The target is a transcriptional regulator, a protein that helps control which genes are switched on. Its sequence, which may be one domain of a larger protein, is shown here.

Target: MGRNHEKLHNNLEEHRKASGYTQQDLSLAADVSRKSINAIENGIYIPSTVLALKIAKTLNCTVEELFELPNLKKH

The binder is a nanobody, a single antibody domain that usually grips its target through three variable loops, CDR1, CDR2 and CDR3. Residues are numbered sequentially along each chain shown.

Starting design: EVQLVESGGGLVQPGGSLRLSCAASGRTFSLAAMAWFRQAPGQEREFVAGIFLKTGTTLYADSVRGRFTNSRDNSKNTLYLQMNSLRAEDTAVYYCAARGKDSGGSITYPNGLDYWGQGTLVTVSS

The site combines helical residues (Lys17, Ala18, Ser19, Gln24, Asp25, Leu28, Ala29, Thr58 and Leu59) with loop residues (Gly20, Tyr21, Thr22 and Asn60). It therefore offers an oily patch around Leu28 and Ala29, an aromatic ring at Tyr21 and a negative charge at Asp25. Nobody has measured binding here: the structures and the outcomes alike are computed by a prediction model. Each variant is compared with the parent, the best design so far.

### Variant 1: positions 105 and 107

What happens when two CDR3 residues become more polar, in p.Gly105Ser/p.Ile107Asp?

Prediction: the variant comes out far behind, and the parent stays. In the parent, binder Gly105 only brushes target Thr22 and Asp25, while the backbone of Ile107 hydrogen-bonds to Asp25. The model finds no reliable placement for the variant. A likely reason is that Asp107 brings a negative charge towards the negative Asp25, though the pair was not separated.

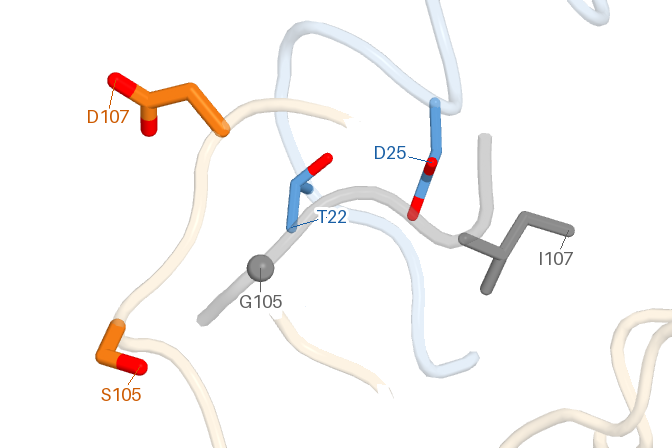
p.Gly105Ser/p.Ile107Asp laid onto the parent's pose, with old side chains gray, new ones orange and target Thr22 and Asp25 blue. Here and below, any dashes link polar atoms that lie close in one sampled model; the text goes by what most predictions agree on, which may be fewer bonds.

### Variant 2: positions 57 and 99

Can larger or oilier side chains serve in CDR2 and CDR3, as in p.Thr57Trp/p.Arg99Ile?

Prediction: far behind the parent, which is kept. Parent Thr57 hydrogen-bonds to target Tyr21 and to the backbone of target Thr58. Arg99 hydrogen-bonds to the backbone of Gly20 and forms a salt bridge with Asp25. With both replaced, the pose is no longer dependable. Ile99 cannot carry the charge that pairs with Asp25, which may explain much of the loss, but bulky Trp57 could contribute too.

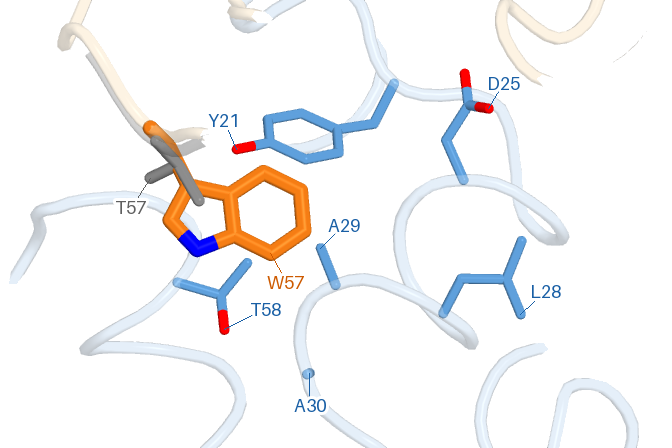
p.Thr57Trp laid onto the parent's pose, near target Tyr21, Leu28, Ala29 and Thr58.

### Variant 3: positions 55 and 108

Would two ring-bearing side chains improve on threonine, in p.Thr55Tyr (CDR2)/p.Thr108His (CDR3)?

Prediction: this variant falls far behind, so the parent is unchanged. Thr55 hydrogen-bonds to target Tyr21 and nestles against Tyr21, Leu59 and Asn60, while Thr108 rests on Leu28. The model cannot place the variant with confidence. Both new side chains are much larger than threonine, so crowding is a reasonable guess; which one matters more is unknown.

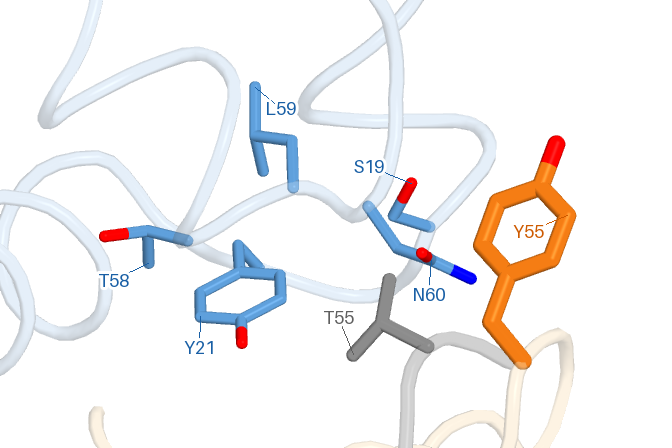
p.Thr55Tyr beside target Tyr21, Thr58, Leu59 and Asn60.

### Variant 4: position 52

Is an oily side chain enough at this CDR2 position, or does the ring matter? The test is p.Phe52Leu.

Prediction: the variant comes out far behind, and the parent remains. Phe52 lies against target Gly20, Tyr21 and Asp25, and after this single substitution the model loses its confident pose. Leucine is still oily but has no aromatic ring and is smaller, so it probably fills the space beside Tyr21 less well.

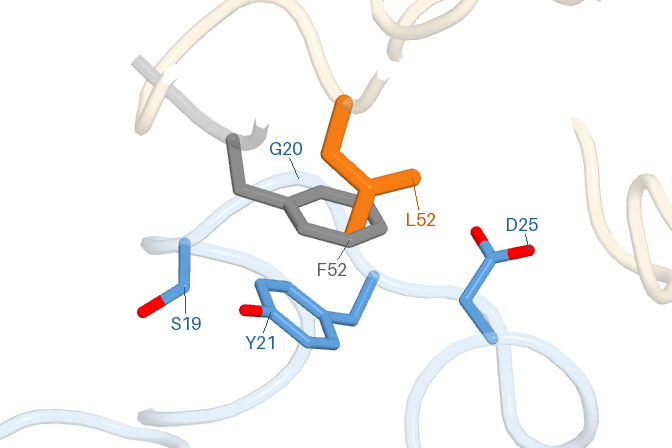
p.Phe52Leu near target Gly20, Tyr21 and Asp25.

### Variant 5: positions 52 and 108

With acidic Asp25 nearby, might a positive charge help at position 52? The variant is p.Phe52Arg/p.Thr108Ile.

Prediction: far behind again, with no change of parent. The substitutions replace Phe52, which covers Gly20, Tyr21 and Asp25, and Thr108, which sits on Leu28. No trustworthy pose results. Arginine offers charge but no aromatic ring, a plausible cost at position 52. The effect of Ile108 cannot be read separately.

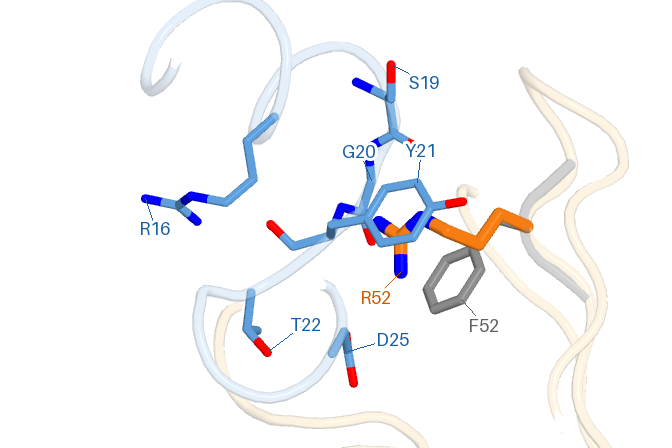
p.Phe52Arg laid onto the parent's pose, near target Gly20, Tyr21 and Asp25.

### Variant 6: position 99

Can a short polar side chain stand in for arginine in CDR3? Here p.Arg99Thr is the only substitution.

Prediction: the variant drops far behind the parent, which carries on. Arg99 makes a hydrogen bond to the backbone of target Gly20 and a salt bridge with Asp25, and without it the model has no confident placement. Threonine is polar but uncharged and shorter, so it cannot replace that salt bridge. Unlike the earlier Ile99 pair, this variant isolates the position.

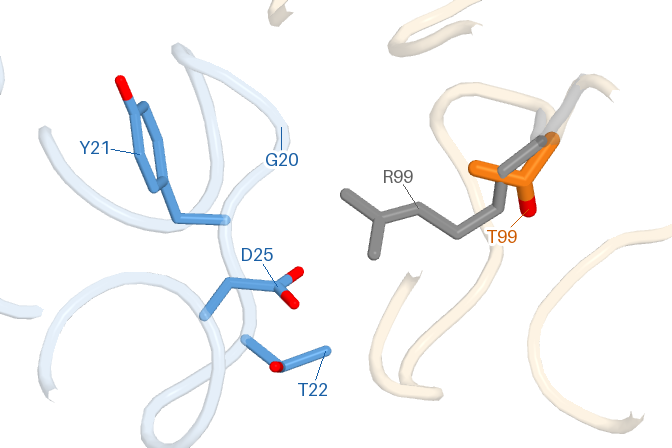
p.Arg99Thr laid onto the parent's pose, near target Gly20 and Asp25.

### Variant 7: positions 57 and 108

What if two threonines, one in CDR2 and one in CDR3, become valine, in p.Thr57Val/p.Thr108Val?

Prediction: this variant comes out ahead and becomes the new parent. That may surprise, because position 57 loses its hydrogen bonds to target Tyr21 and the Thr58 backbone; Val57 only grazes Tyr21, Ala29 and Thr58. Binder Thr55 also loses its packing on Asn60. Val108 still rests on Leu28, where an oily side chain is a natural partner. That may help, but the two substitutions are not separated.

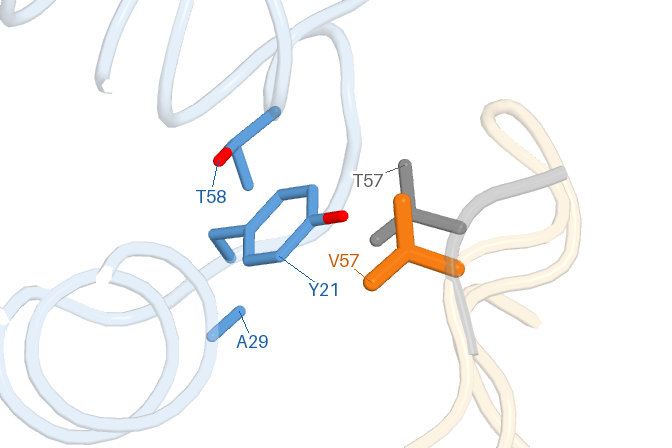
p.Thr57Val beside target Tyr21, Ala29 and Thr58.

### Variant 8: positions 32 and 109

How does the new parent respond to a polar residue in CDR1 and an acidic one in CDR3, p.Ala32Asn/p.Tyr109Asp?

Prediction: ahead of the parent, so both substitutions are carried forward. Asn32 keeps the contact Ala32 had with target Gly20. Tyr109 had only a faint touch on Gln24, and Asp109 has no steady contact at all. These contacts do not explain the gain, nor do they show which substitution brings it.

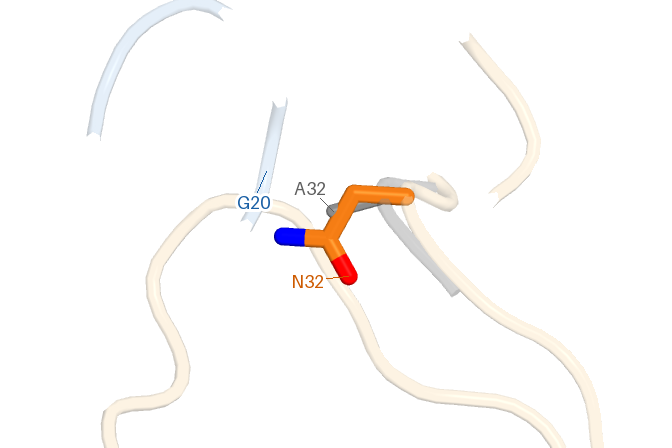
p.Ala32Asn beside target Gly20.

### Variant 9: position 52

Could a small polar residue find its own way to hold the site, in p.Phe52Ser?

Prediction: far behind, and the parent is retained. This time the model shows a shifted pose. Phe52 had packed on Tyr21 and Asp25; the Ser52 side chain hydrogen-bonds to the backbone of target Ser19, its own backbone bonds to Tyr21, and it touches both residues. Binder Thr55 now bonds to Ser19 instead of Tyr21, and Phe47 gains Leu28, while Asn32 loses Gly20 and Lys54 loses Ser19. New hydrogen bonds evidently do not compensate, perhaps because serine lacks phenylalanine's large aromatic surface.

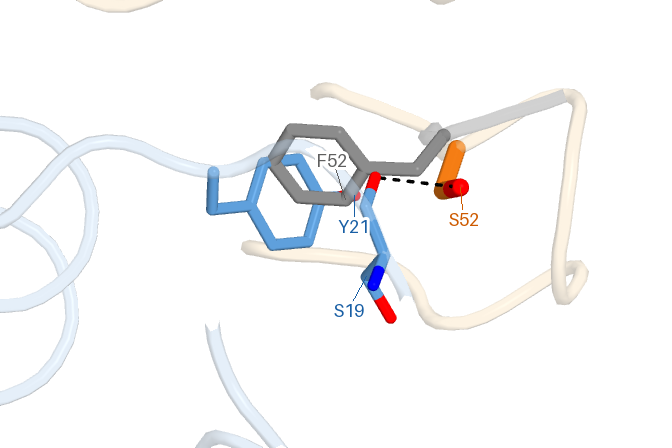
p.Phe52Ser near target Ser19 and Tyr21, with the old binder laid onto the new pose.

### Variant 10: positions 54 and 55

Can neighbouring CDR2 residues trade their chemistry, in p.Lys54Tyr/p.Thr55Asp?

Prediction: the parent stays, with this variant far behind it. Lys54 hydrogen-bonds to the backbone of target Ala18 and packs on Ser19; Thr55 hydrogen-bonds to Tyr21 and packs on Tyr21 and Leu59. The altered pair leaves no confident pose. One possible reason is that Asp55 puts a charge where threonine had packed on oily Leu59, but losing Lys54 may matter as much.

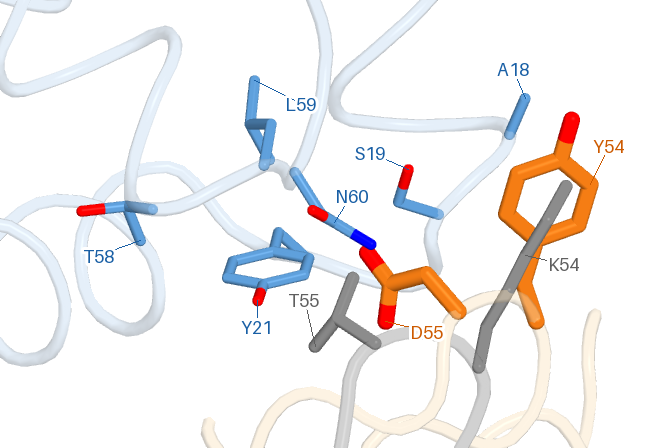
p.Lys54Tyr/p.Thr55Asp near target Ala18, Ser19, Tyr21 and Leu59.

### Variant 11: positions 52 and 99

If an aromatic residue is kept at 52 while arginine 99 is replaced, what follows? The variant is p.Phe52Trp/p.Arg99His.

Prediction: far behind, so nothing is carried forward. Trp52 looks well engaged: it keeps Tyr21 and Asp25, adds Ala29 and hydrogen-bonds to Asp25. Val57 and Ile107 also gain packing, on Ala29 and Asp25, while binder Leu59 loses Ala29. His99, however, merely skims Gly20 and Asp25. Losing the arginine salt bridge is the likelier cause, in line with the Arg99Thr result, though Trp52 is not cleared.

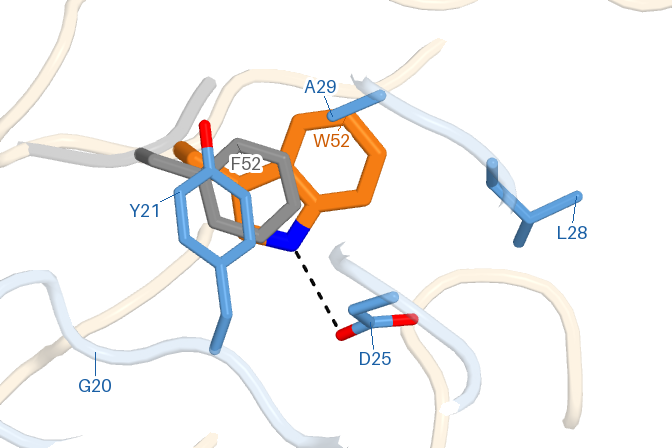
p.Phe52Trp near target Tyr21, Asp25, Leu28 and Ala29.

### Variant 12: position 105

What does a bulky oily residue do in place of glycine in CDR3, in p.Gly105Ile alone?

Prediction: the variant comes out ahead and is the new parent. Gly105 has only a marginal contact with target Thr22, and Ile105 has much the same. The credit belongs to this substitution, but the contacts do not show why. Isoleucine is less flexible than glycine, so a steadier loop is one possibility.

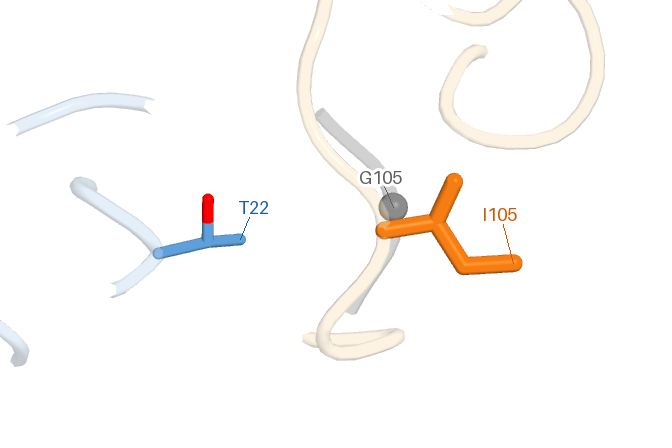
p.Gly105Ile beside target Thr22.

### Variant 13: positions 105 and 108

What if two CDR3 positions return to earlier residues, in p.Ile105Gly/p.Val108Thr?

Prediction: behind the parent, though not by a large margin, and the parent stands. Gly105 lightly touches Thr22 and Asp25, Thr108 still packs on Leu28, and Lys54 loses Ser19. Since Gly105Ile helped by itself, undoing it probably accounts for some of the loss; the share due to Thr108 is unclear.

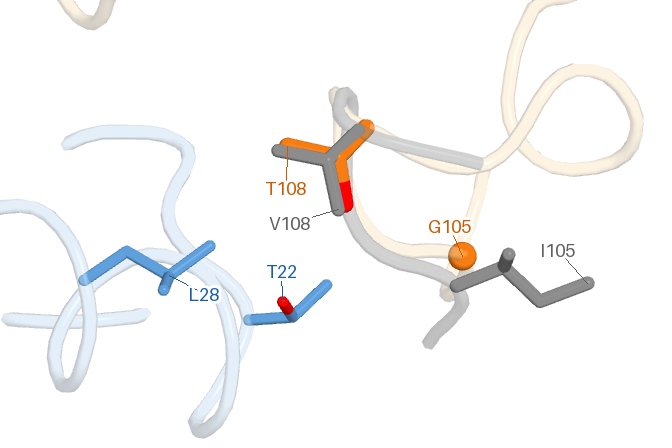
p.Ile105Gly/p.Val108Thr near target Thr22 and Leu28.

### Variant 14: positions 107 and 111

Does trimming two CDR3 side chains matter, in p.Ile107Val/p.Asn111Gly?

Prediction: level with the parent, which is kept. The backbone of residue 107 still hydrogen-bonds to Asp25, and Val107 also packs on it. Position 111 has no steady target contact before or after. Valine is oily like isoleucine and leaves the backbone bond available, which fits the unchanged result.

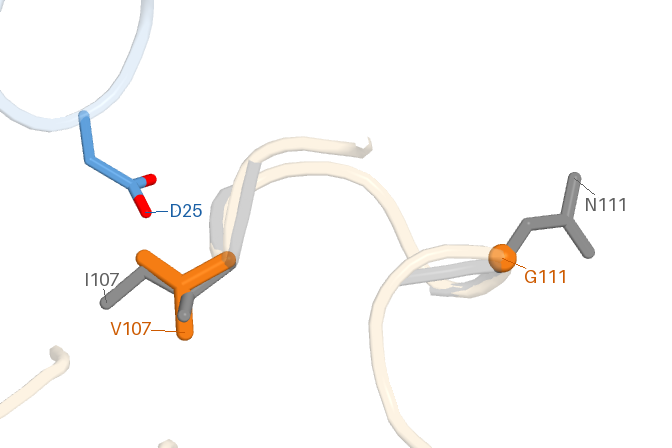
p.Ile107Val beside target Asp25.

### Variant 15: positions 104 and 107

Can CDR3 take a negative charge at 104 together with valine at 107, in p.Gly104Asp/p.Ile107Val?

Prediction: there is little to choose between variant and parent, so the parent remains. Asp104 has the same glancing contact with Thr22 as Gly104, and the backbone of Val107 keeps its hydrogen bond to Asp25. With the main contact preserved, a near tie is unsurprising.

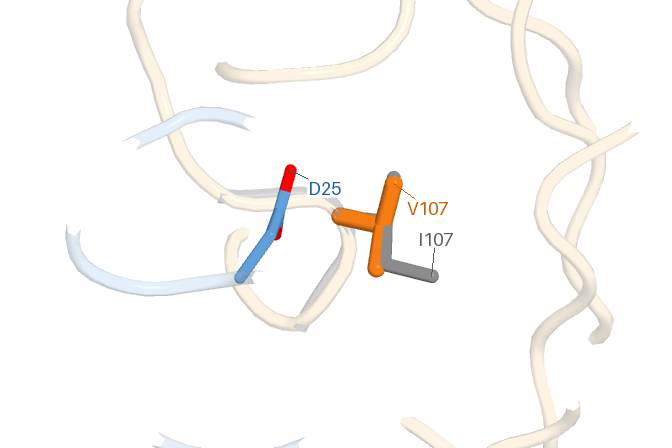
p.Ile107Val beside target Asp25.

### Variant 16: positions 104 and 114

What if a negative charge is added at 104 and another removed at 114, in p.Gly104Asp/p.Asp114Ala?

Prediction: about even, with no new parent. Position 104 still just reaches Thr22, and position 114 has no steady target contact with either residue. Both seem to lie at the margin of the interface, so a small effect is plausible.

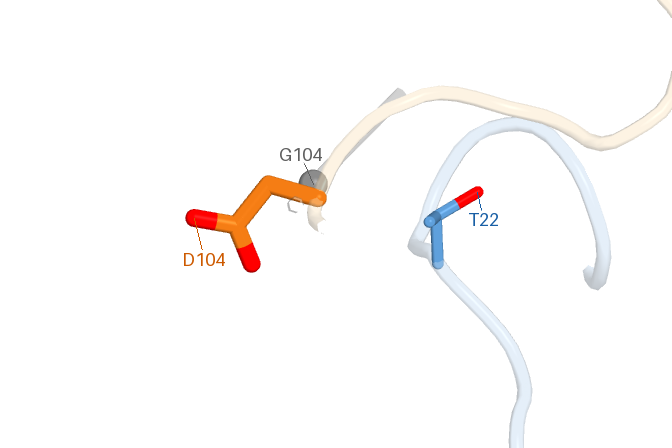
p.Gly104Asp beside target Thr22.

### Variant 17: positions 59 and 104

How does the oily patch respond to p.Leu59Ser in CDR2, paired with p.Gly104His in CDR3?

Prediction: the variant comes out far behind, and the parent holds. Binder Leu59 packs on target Leu28 and Ala29; Ser59 keeps only Leu28, and Val108 loses its packing there. His104 still barely meets Thr22. Small, polar serine is probably a poor match for this oily patch, although His104 is not ruled out.

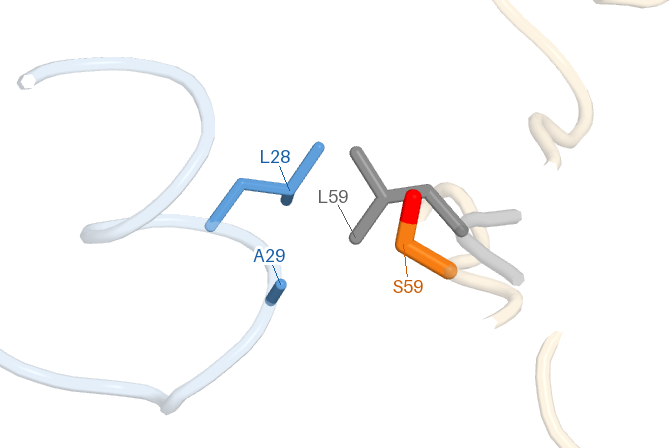
p.Leu59Ser beside target Leu28 and Ala29.

### The best design

The overall best is the variant 12 design, far ahead of the start in the prediction. It carries Asn32, Val57, Ile105, Val108 and Asp109, and its modelled interface is confident.

Final design: EVQLVESGGGLVQPGGSLRLSCAASGRTFSLNAMAWFRQAPGQEREFVAGIFLKTGVTLYADSVRGRFTNSRDNSKNTLYLQMNSLRAEDTAVYYCAARGKDSGISIVDPNGLDYWGQGTLVTVSS

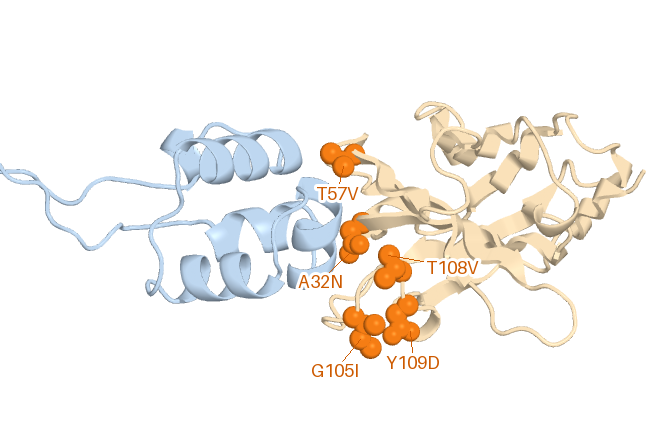
The whole final complex, with the target pale blue, the binder pale orange and the side chains that differ from the start as orange spheres.

### What this target wants from a binder

The predictions favor phenylalanine at binder position 52, against target Tyr21 and Asp25. Leucine and serine each fail there alone; arginine and tryptophan fail only in pairs, so tryptophan remains open. They also favor arginine at 99, whose positive charge pairs with Asp25. Threonine fails alone, and isoleucine and histidine fail in company.

Around target Leu28 and Ala29, oily side chains look best: leucine at 59 and, more tentatively, valine at 108. At 55, a compact threonine that can hydrogen-bond to Tyr21 is the safer choice, since tyrosine and aspartate both sit in failed pairs. Lys54 is worth keeping for a similar reason, though it was changed only alongside 55.

Position 107 works through its backbone bond to Asp25. Valine is tolerated there, while aspartate is best avoided, with the doubt that it came paired. Isoleucine at 105 helps on its own, a reminder that a residue with little contact can still matter. Val57, Asn32 and Asp109 arrived in winning pairs, so their separate worth is unsettled.

Above all, the predictions favor keeping the aromatic ring at 52 and the positive charge at 99, then adjusting the edges.